# An Antibody Fv on the Strand Face of Protein ApaG

An arginine stood out on the surface studied here: a long, positively charged side chain at a strand edge, met by an aspartate, an asparagine and a tyrosine from one antibody loop. The target was Protein ApaG, and the sequence shown may be one domain of it. The binder was an antibody Fv, a heavy-chain and a light-chain variable domain. Structures and binding outcomes alike were computed, and none was measured.

Target sequence: MNSTTTQGVTVSVSTSYLSEYSSPNQEHFVFAYRIDIRNHSEYTVKLLRRHWHIYDANGVVREVEGEGVVGQQPTLEPGDAHQYVSGCNLKTGIGKMRGTYLMERVADGRTFEVEIPEFTLVVPFRLN

Starting binder sequence: VH: DVQLQESGPSLVKPSQTLSLTCSVTGDSITNYSWSWIRKFPGNRLEYMGYVDSKGFIRYNPSLKSRISITRDTSKNQYYLDLNSVTTEDTATYYCANRAGNYWGQGTLVTVSA VL: DIVLTQSPATLSVTPGNSVSLSCRASQSVGKDLHWYQQKSHESPRLLIKFASMLVSGIPSRFSGSGSGTDFTLSINSVETEDFGMYFCQQGKQFPYTFGGGTKLEIK

The predicted pose of the binder on its target:
């Protein structure tokens, strides 16, 4: 599990390979990533947007940017946490992801970016 | 302290484009998301759309083919263009940040032949 | 779109008395419900964020409560400066929407 804190907001990530949704012979490797977002700041914050960079071992880089996470724009009061699971597919069994969340302070509307820690996506049979 | 000021014409003819400017002082527009909101006669408020602090746009579907929101970070301004107006677009137009903390004073735009 | 229904449409009150204004959403907005005051010829003024968070500079006689679909703005001991229109607004689902308003007037 990788973890990073930005302005009192801690993002933690764990991953798993989803063999039942993958087709290696068709270059289709599916991973789940579990995100935990914890607000240790004194501010209530709203997650507005996500921005991902997805790196595949074949050299391809993709960007995914959009509103919220899994259809939600959660608001986190001081001490709150939000968890979600999402998926990523690669053409190889090896890659990595990194990104940011755009957060908004509820009280004054000021925005800031929260870092998502870089994490690797590796199929179990490639770890040797 | 953040202050917003709308500017633009008060009278627009049907079928023309309504163009408004919001001038922001006291902070950079890159630190907030910015909205256009209008109030019709009869006290009905409509959220027209916003531009976020990274420059990405969200438009009310009721206006999607007619509305454009843009910004100029060097002038600390953002803009509304509303195409093909009708008398139904007569309203007081407000600029505001998305969170609703700061509002301009509003500008009445009348659409009349 | 999420419809917000405010009631009553008009509320007459003698200064010094307390009142409550209602806002009902057509589907759950969680706590993403905000209250504005608007006096004649003025811009909307944010009073309450996120159902119950009092905005800095707003008098403590204002308070908000509720979650999901039913929300209340309360004003303890109404003062003459409080008369005007009150709107609720949801921020859960775009397009964001406003209620039709409650007019608070002197009895």
């Amino acid at each position: 599990m990788n973890s990073t804190t930005t302005q009192g907001v801690t993002v933690s990530v764990s991953t798993s390979y989803l063999s039942e949704y993958s087709s290696p012979n068709q270059e289709h490797f599916v991973f789940a990533y579990r995100i935990d977002i914890r607000n240790h700041s004194e501010y209530t914050v709203k997650l507005l947007r996500r921005h991902w960079h997805i790196y595949d071992a074949n050299g391809v880089v993709r960007e995914v940017e959009g509103e919220g996470v899994v259809g939600q724009q959660p608001t986190l009061e001081p001490g709150d946490a939000h968890q979600y699971v999402s998926g990523c597919n690669l053409k190889t069994g090896i890659g990595k992801m990194r990104g940011t969340y755009l957060m908004e302070r509820v009280a004054d509307g000021r925005t800031f970016e929260v870092e998502i820690p870089e994490f690797t996506l590796v199929v179990p049979f490639r770890l040797n | 302290d953040v202050q917003l000021q709308e500017s633009g014409p008060s009278l627009v003819k049907p079928s023309q484009t309504l163009s408004l400017t919001c001038s922001v002082t006291g902070d950079s527009i890159t630190n907030y998301s910015w909205s256009w909101i209008r109030k019709f006669p009869g006290n009905r408020l409509e959220y027209m759309g916003y531009v976020d602090s990274k420059g990405f746009i969200r438009y009310n579907p009721s206006l999607k083919s007619r509305i454009s929101i843009t910004r100029d970070t060097s002038k600390n301004q953002y803009y509304l263009d509303l195409n093909s107006v009708t008398t139904e677009d007569t309203a007081t137009y407000y600029c505001a940040n998305r969170a609703g903390n700061y509002w301009g004073q509003g500008t009445l735009v009348t659409v009349s032949a | 779109d999420i419809v917000l229904t405010q009631s009553p449409a008009t509320l007459s009150v003698t200064p010094g008395n307390s009142v409550s204004l209602s806002c009902r959403a057509s589907q759950s907005v969680g706590k993403d419900l905000h209250w504005y005051q608007q006096k004649s010829h003025e811009s909307p003024r944010l009073l309450i964020k996120f159902a119950s968070m009092l905005v800095s500079g707003i008098p403590s006689r204002f308070s908000g409560s509720g979650s999901g679909t039913d929300f209340t703005l309360s004003i303890n001991s109404v003062e003459t400066e409080d008369f005007g229109m009150y709107f609720c607004q949801q921020g859960k689902q775009f397009p964001y929407t406003f209620g039709g308003g409650t007019k608070l007037e002197i009895k």

Residues are numbered sequentially along each chain, not by an antibody scheme. The distinctive arginine is target Arg110, which formed a salt bridge with heavy-chain Asp27. Nearby, target Lys46 and Arg49 added positive charge, while target Glu65, Glu67, Glu104 and Glu113 supplied negative charge. Each variant below was compared with the reference, the best design up to that point.

## CDR-H2 across the charged strands

Annotation for heavy-chain Lys54Arg, heavy-chain Ala99Ser and light-chain Met53Gln: predicted affinity-neutral. The reference was kept. In CDR-H2, Lys54 had paired with target Glu113 and lain against Leu102; Arg54 kept the salt bridge. In CDR-H3, residue 99 made only slight contact with target Glu104 and Gly109 before and after. In CDR-L2, Met53 had rested on target Val106 and Ala107, and Gln53 touched the area only lightly. The preserved charge at position 54 may have helped to hold the prediction level.

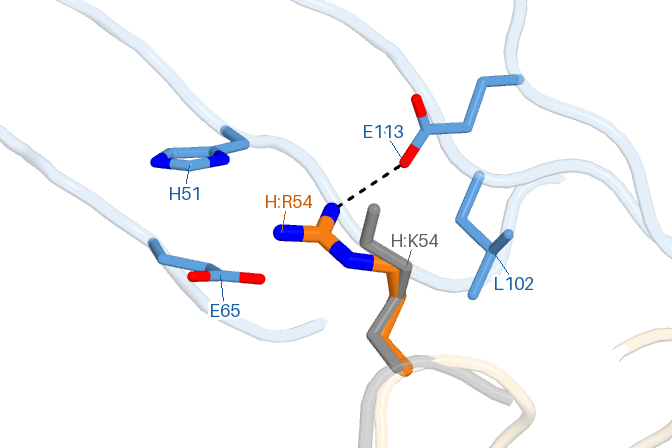
Close-up of heavy-chain Lys54Arg with target His51, Glu65, Leu102 and Glu113; the old side chain is gray, the new one orange and the target's residues blue. Each close-up shows one of several predicted models, with close polar atoms joined by dashes; only those that persist from model to model count as bonds in the text.

With heavy-chain Asp52Asn, Ala99Val and Tyr102His, the predicted affinity of the binder for the target fell by a large margin, and the reference stood. Asp52, in CDR-H2, had formed a salt bridge with target Arg49 and packed against Leu102. The two CDR-H3 residues had made only marginal contacts. The model gave no dependable placement for the variant, so its new contacts cannot be described. Asparagine carries no charge to offer Arg49, which probably contributed, although the three mutations were not separated.

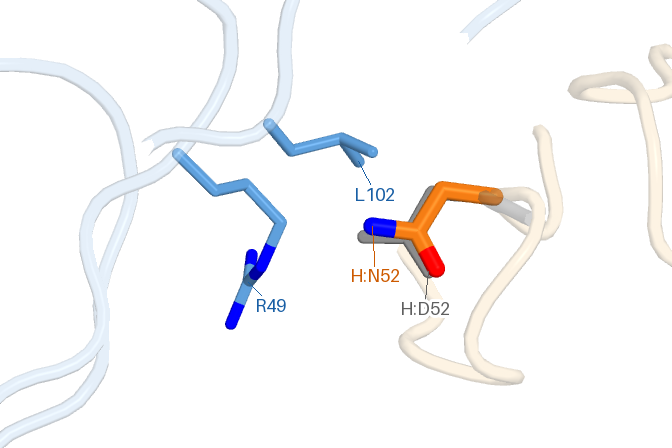
Close-up of heavy-chain Asp52Asn, laid onto the earlier design's pose, with target Arg49 and Leu102.

Variant heavy-chain Asn31Asp, Tyr50Arg and Asp52Tyr, scored against the target: a predicted loss in affinity, and no change of reference. Asn31, in CDR-H1, had packed on target Arg110 and hydrogen-bonded through its backbone to Thr111. Tyr50 had hydrogen-bonded to target Glu67, and Asp52 had paired with Arg49. No trustworthy pose emerged. Replacing Asp52 with an uncharged tyrosine removed a partner for Arg49, a plausible part of the loss.

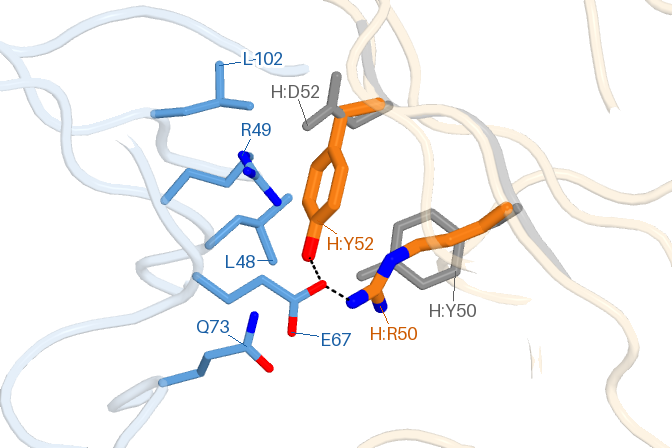
Close-up of heavy-chain Asp52Tyr and Tyr50Arg with target Leu48, Arg49, Glu67, Gln73 and Leu102.

## The Arg110 edge and its neighbors

Carrying heavy-chain Tyr32Asp, Arg58Ser and Asn101Ser, the binder was predicted to be much weaker than the reference, which was retained. Tyr32, in CDR-H1, had covered target Gly109 and Arg110. Arg58, in CDR-H2, had formed a salt bridge with Glu67, and Asn101, in CDR-H3, had hydrogen-bonded to the backbone of Ala107 and Gly109. The variant's placement was too uncertain to read. Serine at position 58 could not replace the lost positive charge, but the mutations' shares remain unknown.

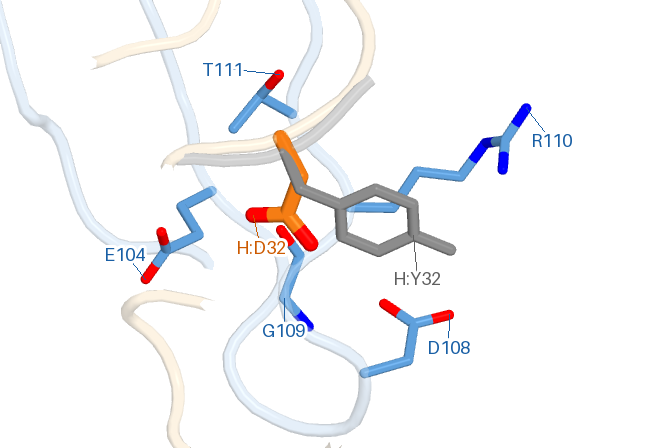
Close-up of heavy-chain Tyr32Asp, laid onto the earlier design's pose, with target Glu104, Asp108, Gly109, Arg110 and Thr111.

When heavy-chain Tyr32Ser, Ser53Tyr and Arg58Tyr were applied to the binder, predicted binding went down sharply. The reference was unchanged. Tyr32 had again been the cover over target Gly109 and Arg110, Ser53 in CDR-H2 had hydrogen-bonded to Thr111, and Arg58 had paired with Glu67. The modelled complex was not reliable enough to show replacements for these contacts. Serine is much smaller than tyrosine, so lost coverage of Arg110 is one likely cause.

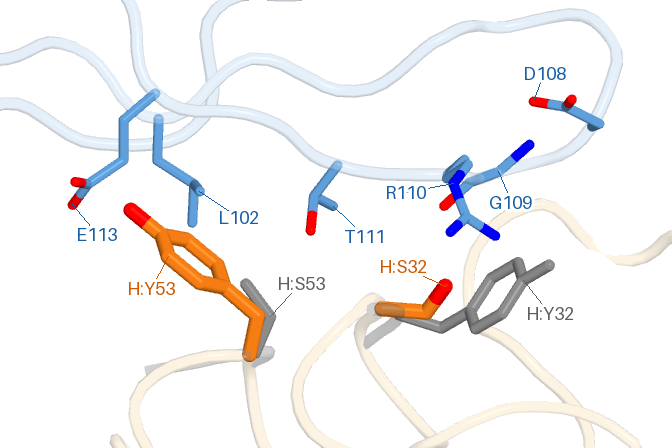
Close-up of heavy-chain Ser53Tyr and Tyr32Ser, laid onto the earlier design's pose, with target Leu102, Asp108, Gly109, Arg110, Thr111 and Glu113.

It was through heavy-chain Arg58His, Arg98Trp and Asn101Val that the binder was next modified, and its predicted affinity for the target fell heavily. The reference remained in place. Arg98, in CDR-H3, had formed a salt bridge with target Glu104 despite lying near the like-charged Lys46. Arg58 had paired with Glu67, and Asn101 had bonded to the backbone of Ala107 and Gly109. The new pose was unresolved. Valine's side chain cannot hydrogen-bond, and tryptophan carries no charge for Glu104; either change could have hurt.

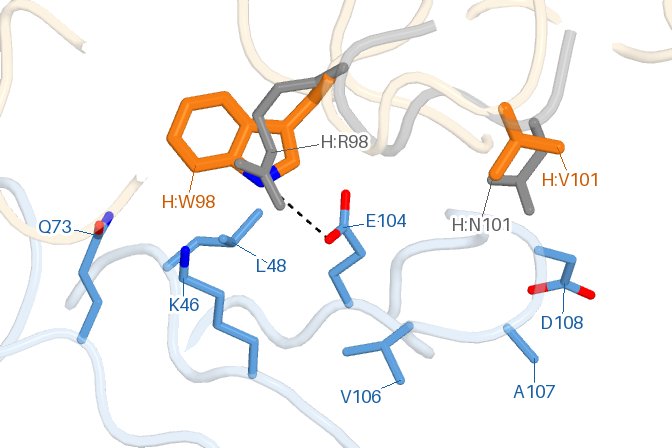
Close-up of heavy-chain Arg98Trp and Asn101Val with target Lys46, Leu48, Gln73, Glu104, Val106, Ala107 and Asp108.

Annotation for heavy-chain Asn31Phe, heavy-chain Tyr50Lys and light-chain Gly91Glu: strongly affinity-reducing, as predicted. The reference was not replaced. Asn31 had sat against target Arg110 and Thr111, Tyr50 had hydrogen-bonded to Glu67, and light-chain Gly91, in CDR-L3, had used its backbone to reach Lys46. No firm pose was available to show what the new side chains did. Phenylalanine is bulkier than asparagine and may have crowded the Arg110 contact, but the loss could not be assigned to one mutation.

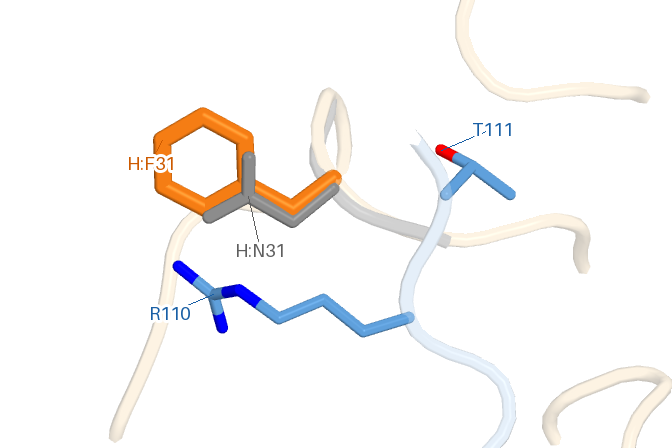
Close-up of heavy-chain Asn31Phe, laid onto the earlier design's pose, with target Arg110 and Thr111.

## The light-chain loops around Lys46

With light-chain Gly30Phe, Phe50Asn and Gly91Asp, the predicted affinity of the binder for the target rose, and this variant became the new reference. Phe30, in CDR-L1, lightly touched target Gln72, where glycine had made no lasting contact. In CDR-L2, Phe50 had packed on Thr75 and Glu77, whereas Asn50 made only light contact with Thr75 and Val106. Asp91 exchanged the glycine's backbone hydrogen bond to Lys46 for a salt bridge. That opposite charge probably helped, though the three mutations arrived together.

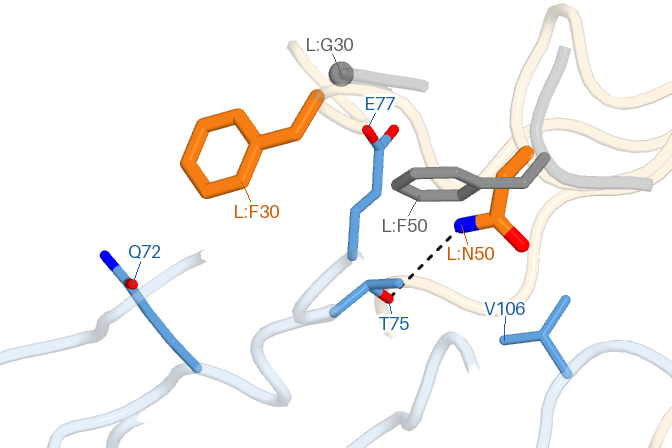
Close-up of light-chain Phe50Asn and Gly30Phe with target Gln72, Thr75, Glu77 and Val106.

Variant heavy-chain Ser53Thr, Phe56Leu and Tyr102Asp, scored against the target: a predicted loss in affinity. The reference was kept. Ser53 had hydrogen-bonded to target Thr111; Thr53 packed there instead. Phe56, in CDR-H2, had lain across Arg49 and Glu65, but Leu56 reached only Glu65. At the end of CDR-H3, Asp102 lost a marginal contact with Asp108. Leucine lacks the broad aromatic face of phenylalanine, which may explain part of the decline.

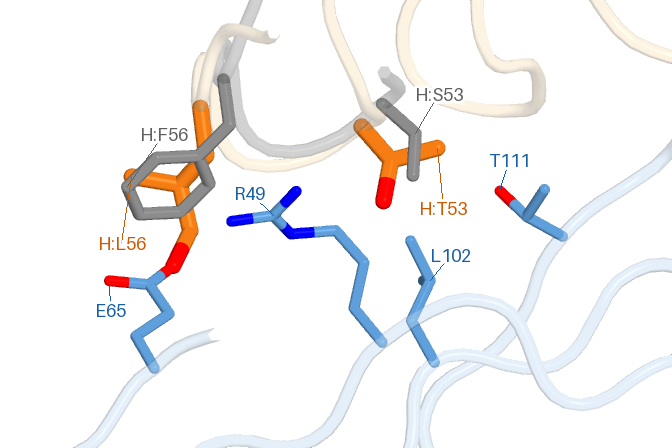
Close-up of heavy-chain Phe56Leu and Ser53Thr with target Arg49, Glu65, Leu102 and Thr111.

## CDR-H2 and CDR-H3 in the new setting

Carrying heavy-chain Lys54Arg, Arg58Glu and Asn101Asp, the binder was predicted to be stronger than the reference and took its place. Arg54 formed salt bridges with target Glu65 and Glu113, whereas Lys54 had paired with Glu113 alone. Glu58 gave up the earlier pairing with Glu67 for one with Arg49, despite the nearby like charge of Glu67. Asp101 lost the hydrogen bonds to the backbone of Ala107 and Gly109 and made only light contact. The new charge pairs probably outweighed that loss, but no single mutation can be credited.

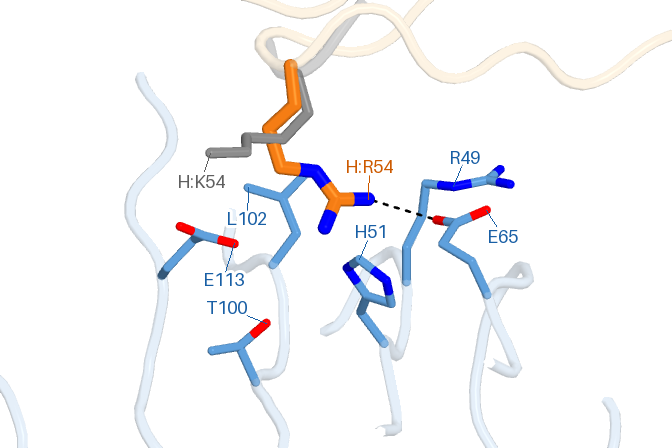
Close-up of heavy-chain Lys54Arg with target Arg49, His51, Glu65, Thr100, Leu102 and Glu113.

When light-chain Asp32Gln was applied to the binder, predicted binding stayed about flat, and the mutation was not carried forward. Asp32, in CDR-L1, had formed a salt bridge with target Lys46 and a hydrogen bond to Thr75. Gln32 instead hydrogen-bonded to the backbone of Gln73 and packed on Pro74 and Thr75. These polar and packing contacts may have compensated for the lost charge pair.

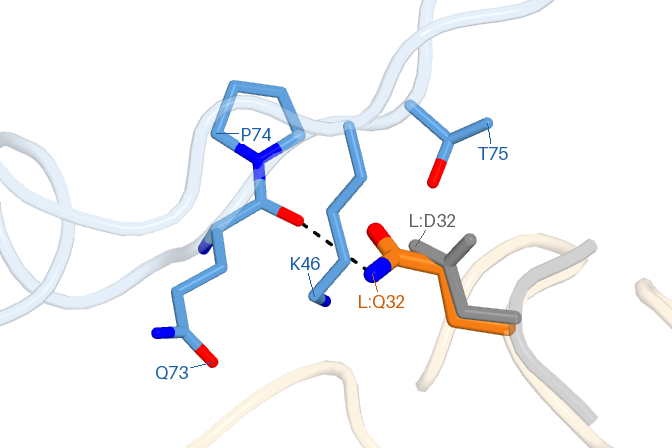
Close-up of light-chain Asp32Gln with target Lys46, Gln73, Pro74 and Thr75.

It was through heavy-chain Asp27Thr, Tyr50Arg and Asp52Asn that the binder was then modified, and its predicted affinity for the target fell by a large margin. The reference stood. Asp27, in CDR-H1, had paired with target Arg110, Tyr50 had hydrogen-bonded to Arg49, and Asp52 had formed a salt bridge with Arg49. No convincing pose was obtained. The mutations removed two negative charges facing arginines, a likely but unseparated cause.

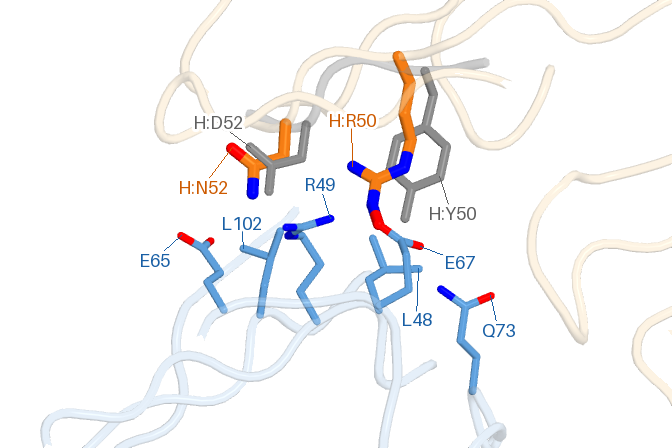
Close-up of heavy-chain Asp52Asn and Tyr50Arg with target Leu48, Arg49, Glu65, Glu67, Gln73 and Leu102.

Annotation for light-chain Lys49Trp: predicted to be roughly affinity-neutral, so the reference was retained. Lys49, a framework residue beside CDR-L2, had hydrogen-bonded to the backbone of target Val106 and Ala107. Trp49 packed on those residues and on Thr44. Aromatic packing seems to have compensated for the lost hydrogen bonds.

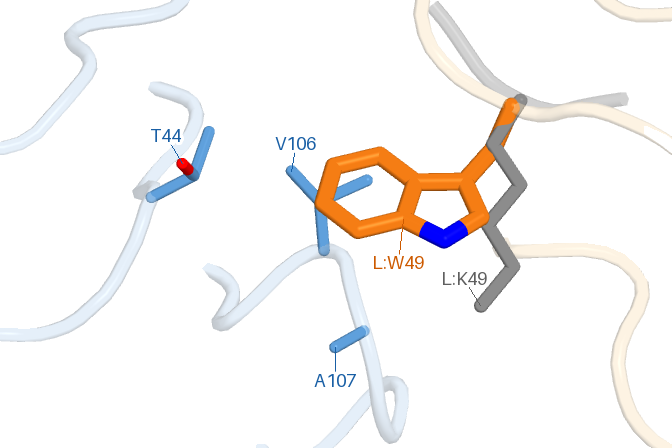
Close-up of light-chain Lys49Trp with target Thr44, Val106 and Ala107.

## CDR-H3 and the facing loops

With heavy-chain Ala99Ser, the predicted affinity of the binder for the target rose, and the variant became the reference. Residue 99 made the same slight contact with target Glu104 and Gly109 as before. Elsewhere, Asn31 regained its backbone hydrogen bond to Thr111 and Asp101 packed on Asp108, while two light-chain hydrogen bonds disappeared. The mutation stood alone, so the predicted gain belongs to it, but its own contacts do not explain the result.

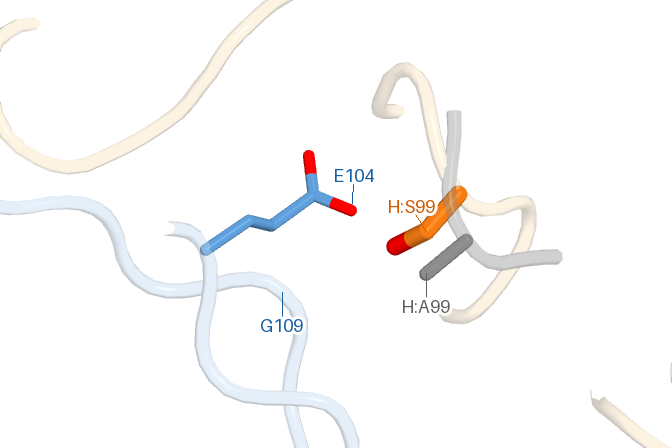
Close-up of heavy-chain Ala99Ser with target Glu104 and Gly109.

Variant heavy-chain Ile57Ala, heavy-chain Asp101Tyr and light-chain Asp91Val, scored against the target: a large predicted loss in affinity. The reference was unchanged. Tyr101 packed on target Ala107 and Asp108 and hydrogen-bonded to the backbone of Val106 and Ala107, more than Asp101 had done. Ala57 lost a faint contact with Arg49, and Val91 lost the salt bridge with Lys46. The missing charge pair is a reasonable suspect, since added contacts at Tyr101 did not rescue the variant.

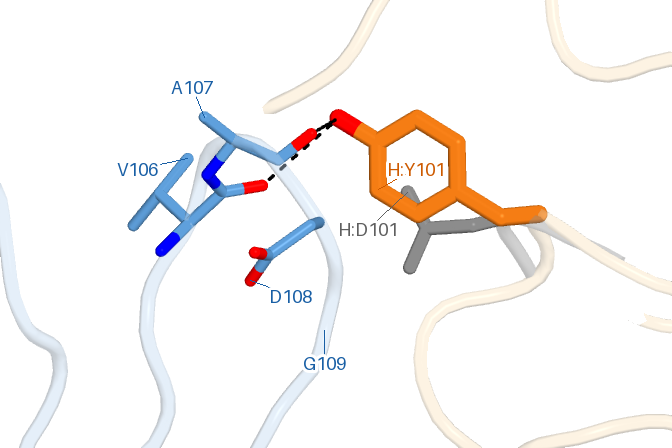
Close-up of heavy-chain Asp101Tyr with target Val106, Ala107, Asp108 and Gly109.

Carrying heavy-chain Asn31Ser, Glu58Asp and Arg98Glu, the binder was predicted to be far weaker than the reference, which was kept. Asn31 had contacted target Arg110 and Thr111, Glu58 had paired with Arg49, and Arg98 had paired with Glu104. The model could not settle the altered interface. Glu98 would have placed a negative charge where a positive one had faced Glu104, probably an unfavorable exchange, though the other mutations may also have contributed.

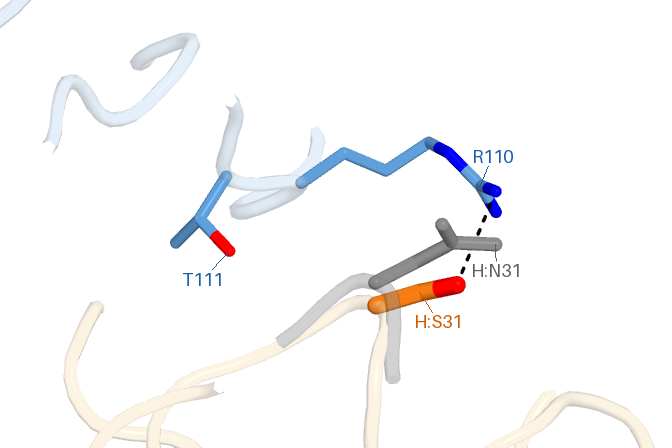
Close-up of heavy-chain Asn31Ser with target Arg110 and Thr111.

When heavy-chain Asp101Asn, light-chain Asn50Phe and light-chain Asp91Gly were applied to the binder, predicted binding went down steeply, leaving the reference in place. All three restored residues from the starting design. Asp101 had packed on target Asp108, Asn50 had lightly touched Thr75 and Val106, and Asp91 had paired with Lys46. The variant had no well-defined pose. Glycine has no charged side chain for Lys46, which may account for some of the loss.

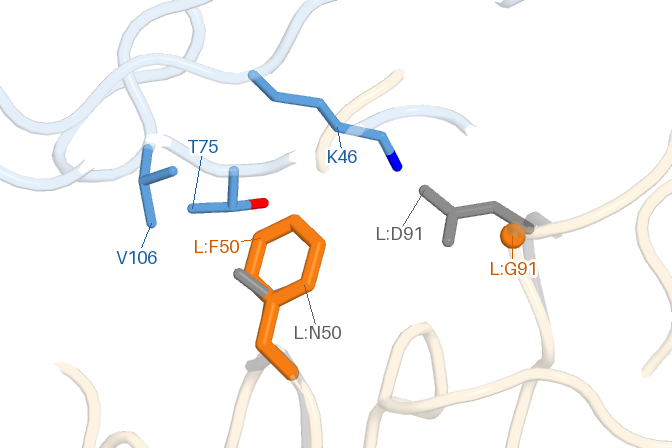
Close-up of light-chain Asn50Phe and Asp91Gly, laid onto the earlier design's pose, with target Lys46, Thr75 and Val106.

## The final interface

The best design was therefore the Ala99Ser variant, which also carried the mutations kept earlier. It was predicted to bind far better than the starting design.

Final binder sequence: VH: DVQLQESGPSLVKPSQTLSLTCSVTGDSITNYSWSWIRKFPGNRLEYMGYVDSRGFIEYNPSLKSRISITRDTSKNQYYLDLNSVTTEDTATYYCANRSGDYWGQGTLVTVSA VL: DIVLTQSPATLSVTPGNSVSLSCRASQSVFKDLHWYQQKSHESPRLLIKNASMLVSGIPSRFSGSGSGTDFTLSINSVETEDFGMYFCQQDKQFPYTFGGGTKLEIK

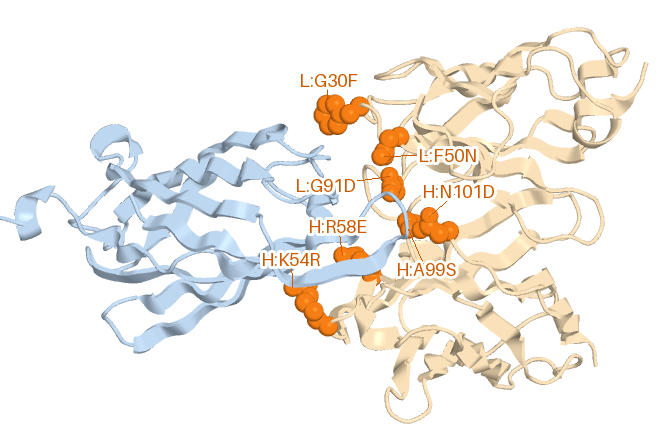
The whole final complex, with the target pale blue, the binder pale orange and the side chains that differ from the start shown as orange spheres.

## What this target wants from a binder

The predictions favored a binder whose charges answered those of the target. Against Arg110 and Arg49, the best design placed heavy-chain Asp27, Asp52 and Glu58. Every replacement tried at Asp27 or Asp52 accompanied a predicted loss, as did shortening Glu58 to aspartate, but always alongside other mutations. Against the target's glutamates, positive charge was favored at heavy-chain Arg54 and Arg98. Near Lys46, light-chain Asp91 was the favored choice; glutamate, valine and glycine there all appeared in weaker variants.

Around these pairs, the predictions favored keeping heavy-chain Asn31 and Tyr32 at the Arg110 edge, Tyr50 near Arg49 and Glu67, the small polar Ser53 at Thr111, and the aromatic Phe56 beside Glu65. Substitutions at each of these positions came with losses, none tested alone. In CDR-H3, Ser99 was the one gain isolated to a single mutation, while Asp101 was favored only as part of a combination.

The light-chain positions 32 and 49 were more forgiving: glutamine and tryptophan, respectively, left predicted affinity about level. The main things to avoid were removing or reversing a charge that faced an opposite one, trimming aromatic cover, and assuming that more contacts at one residue would make up for losses elsewhere.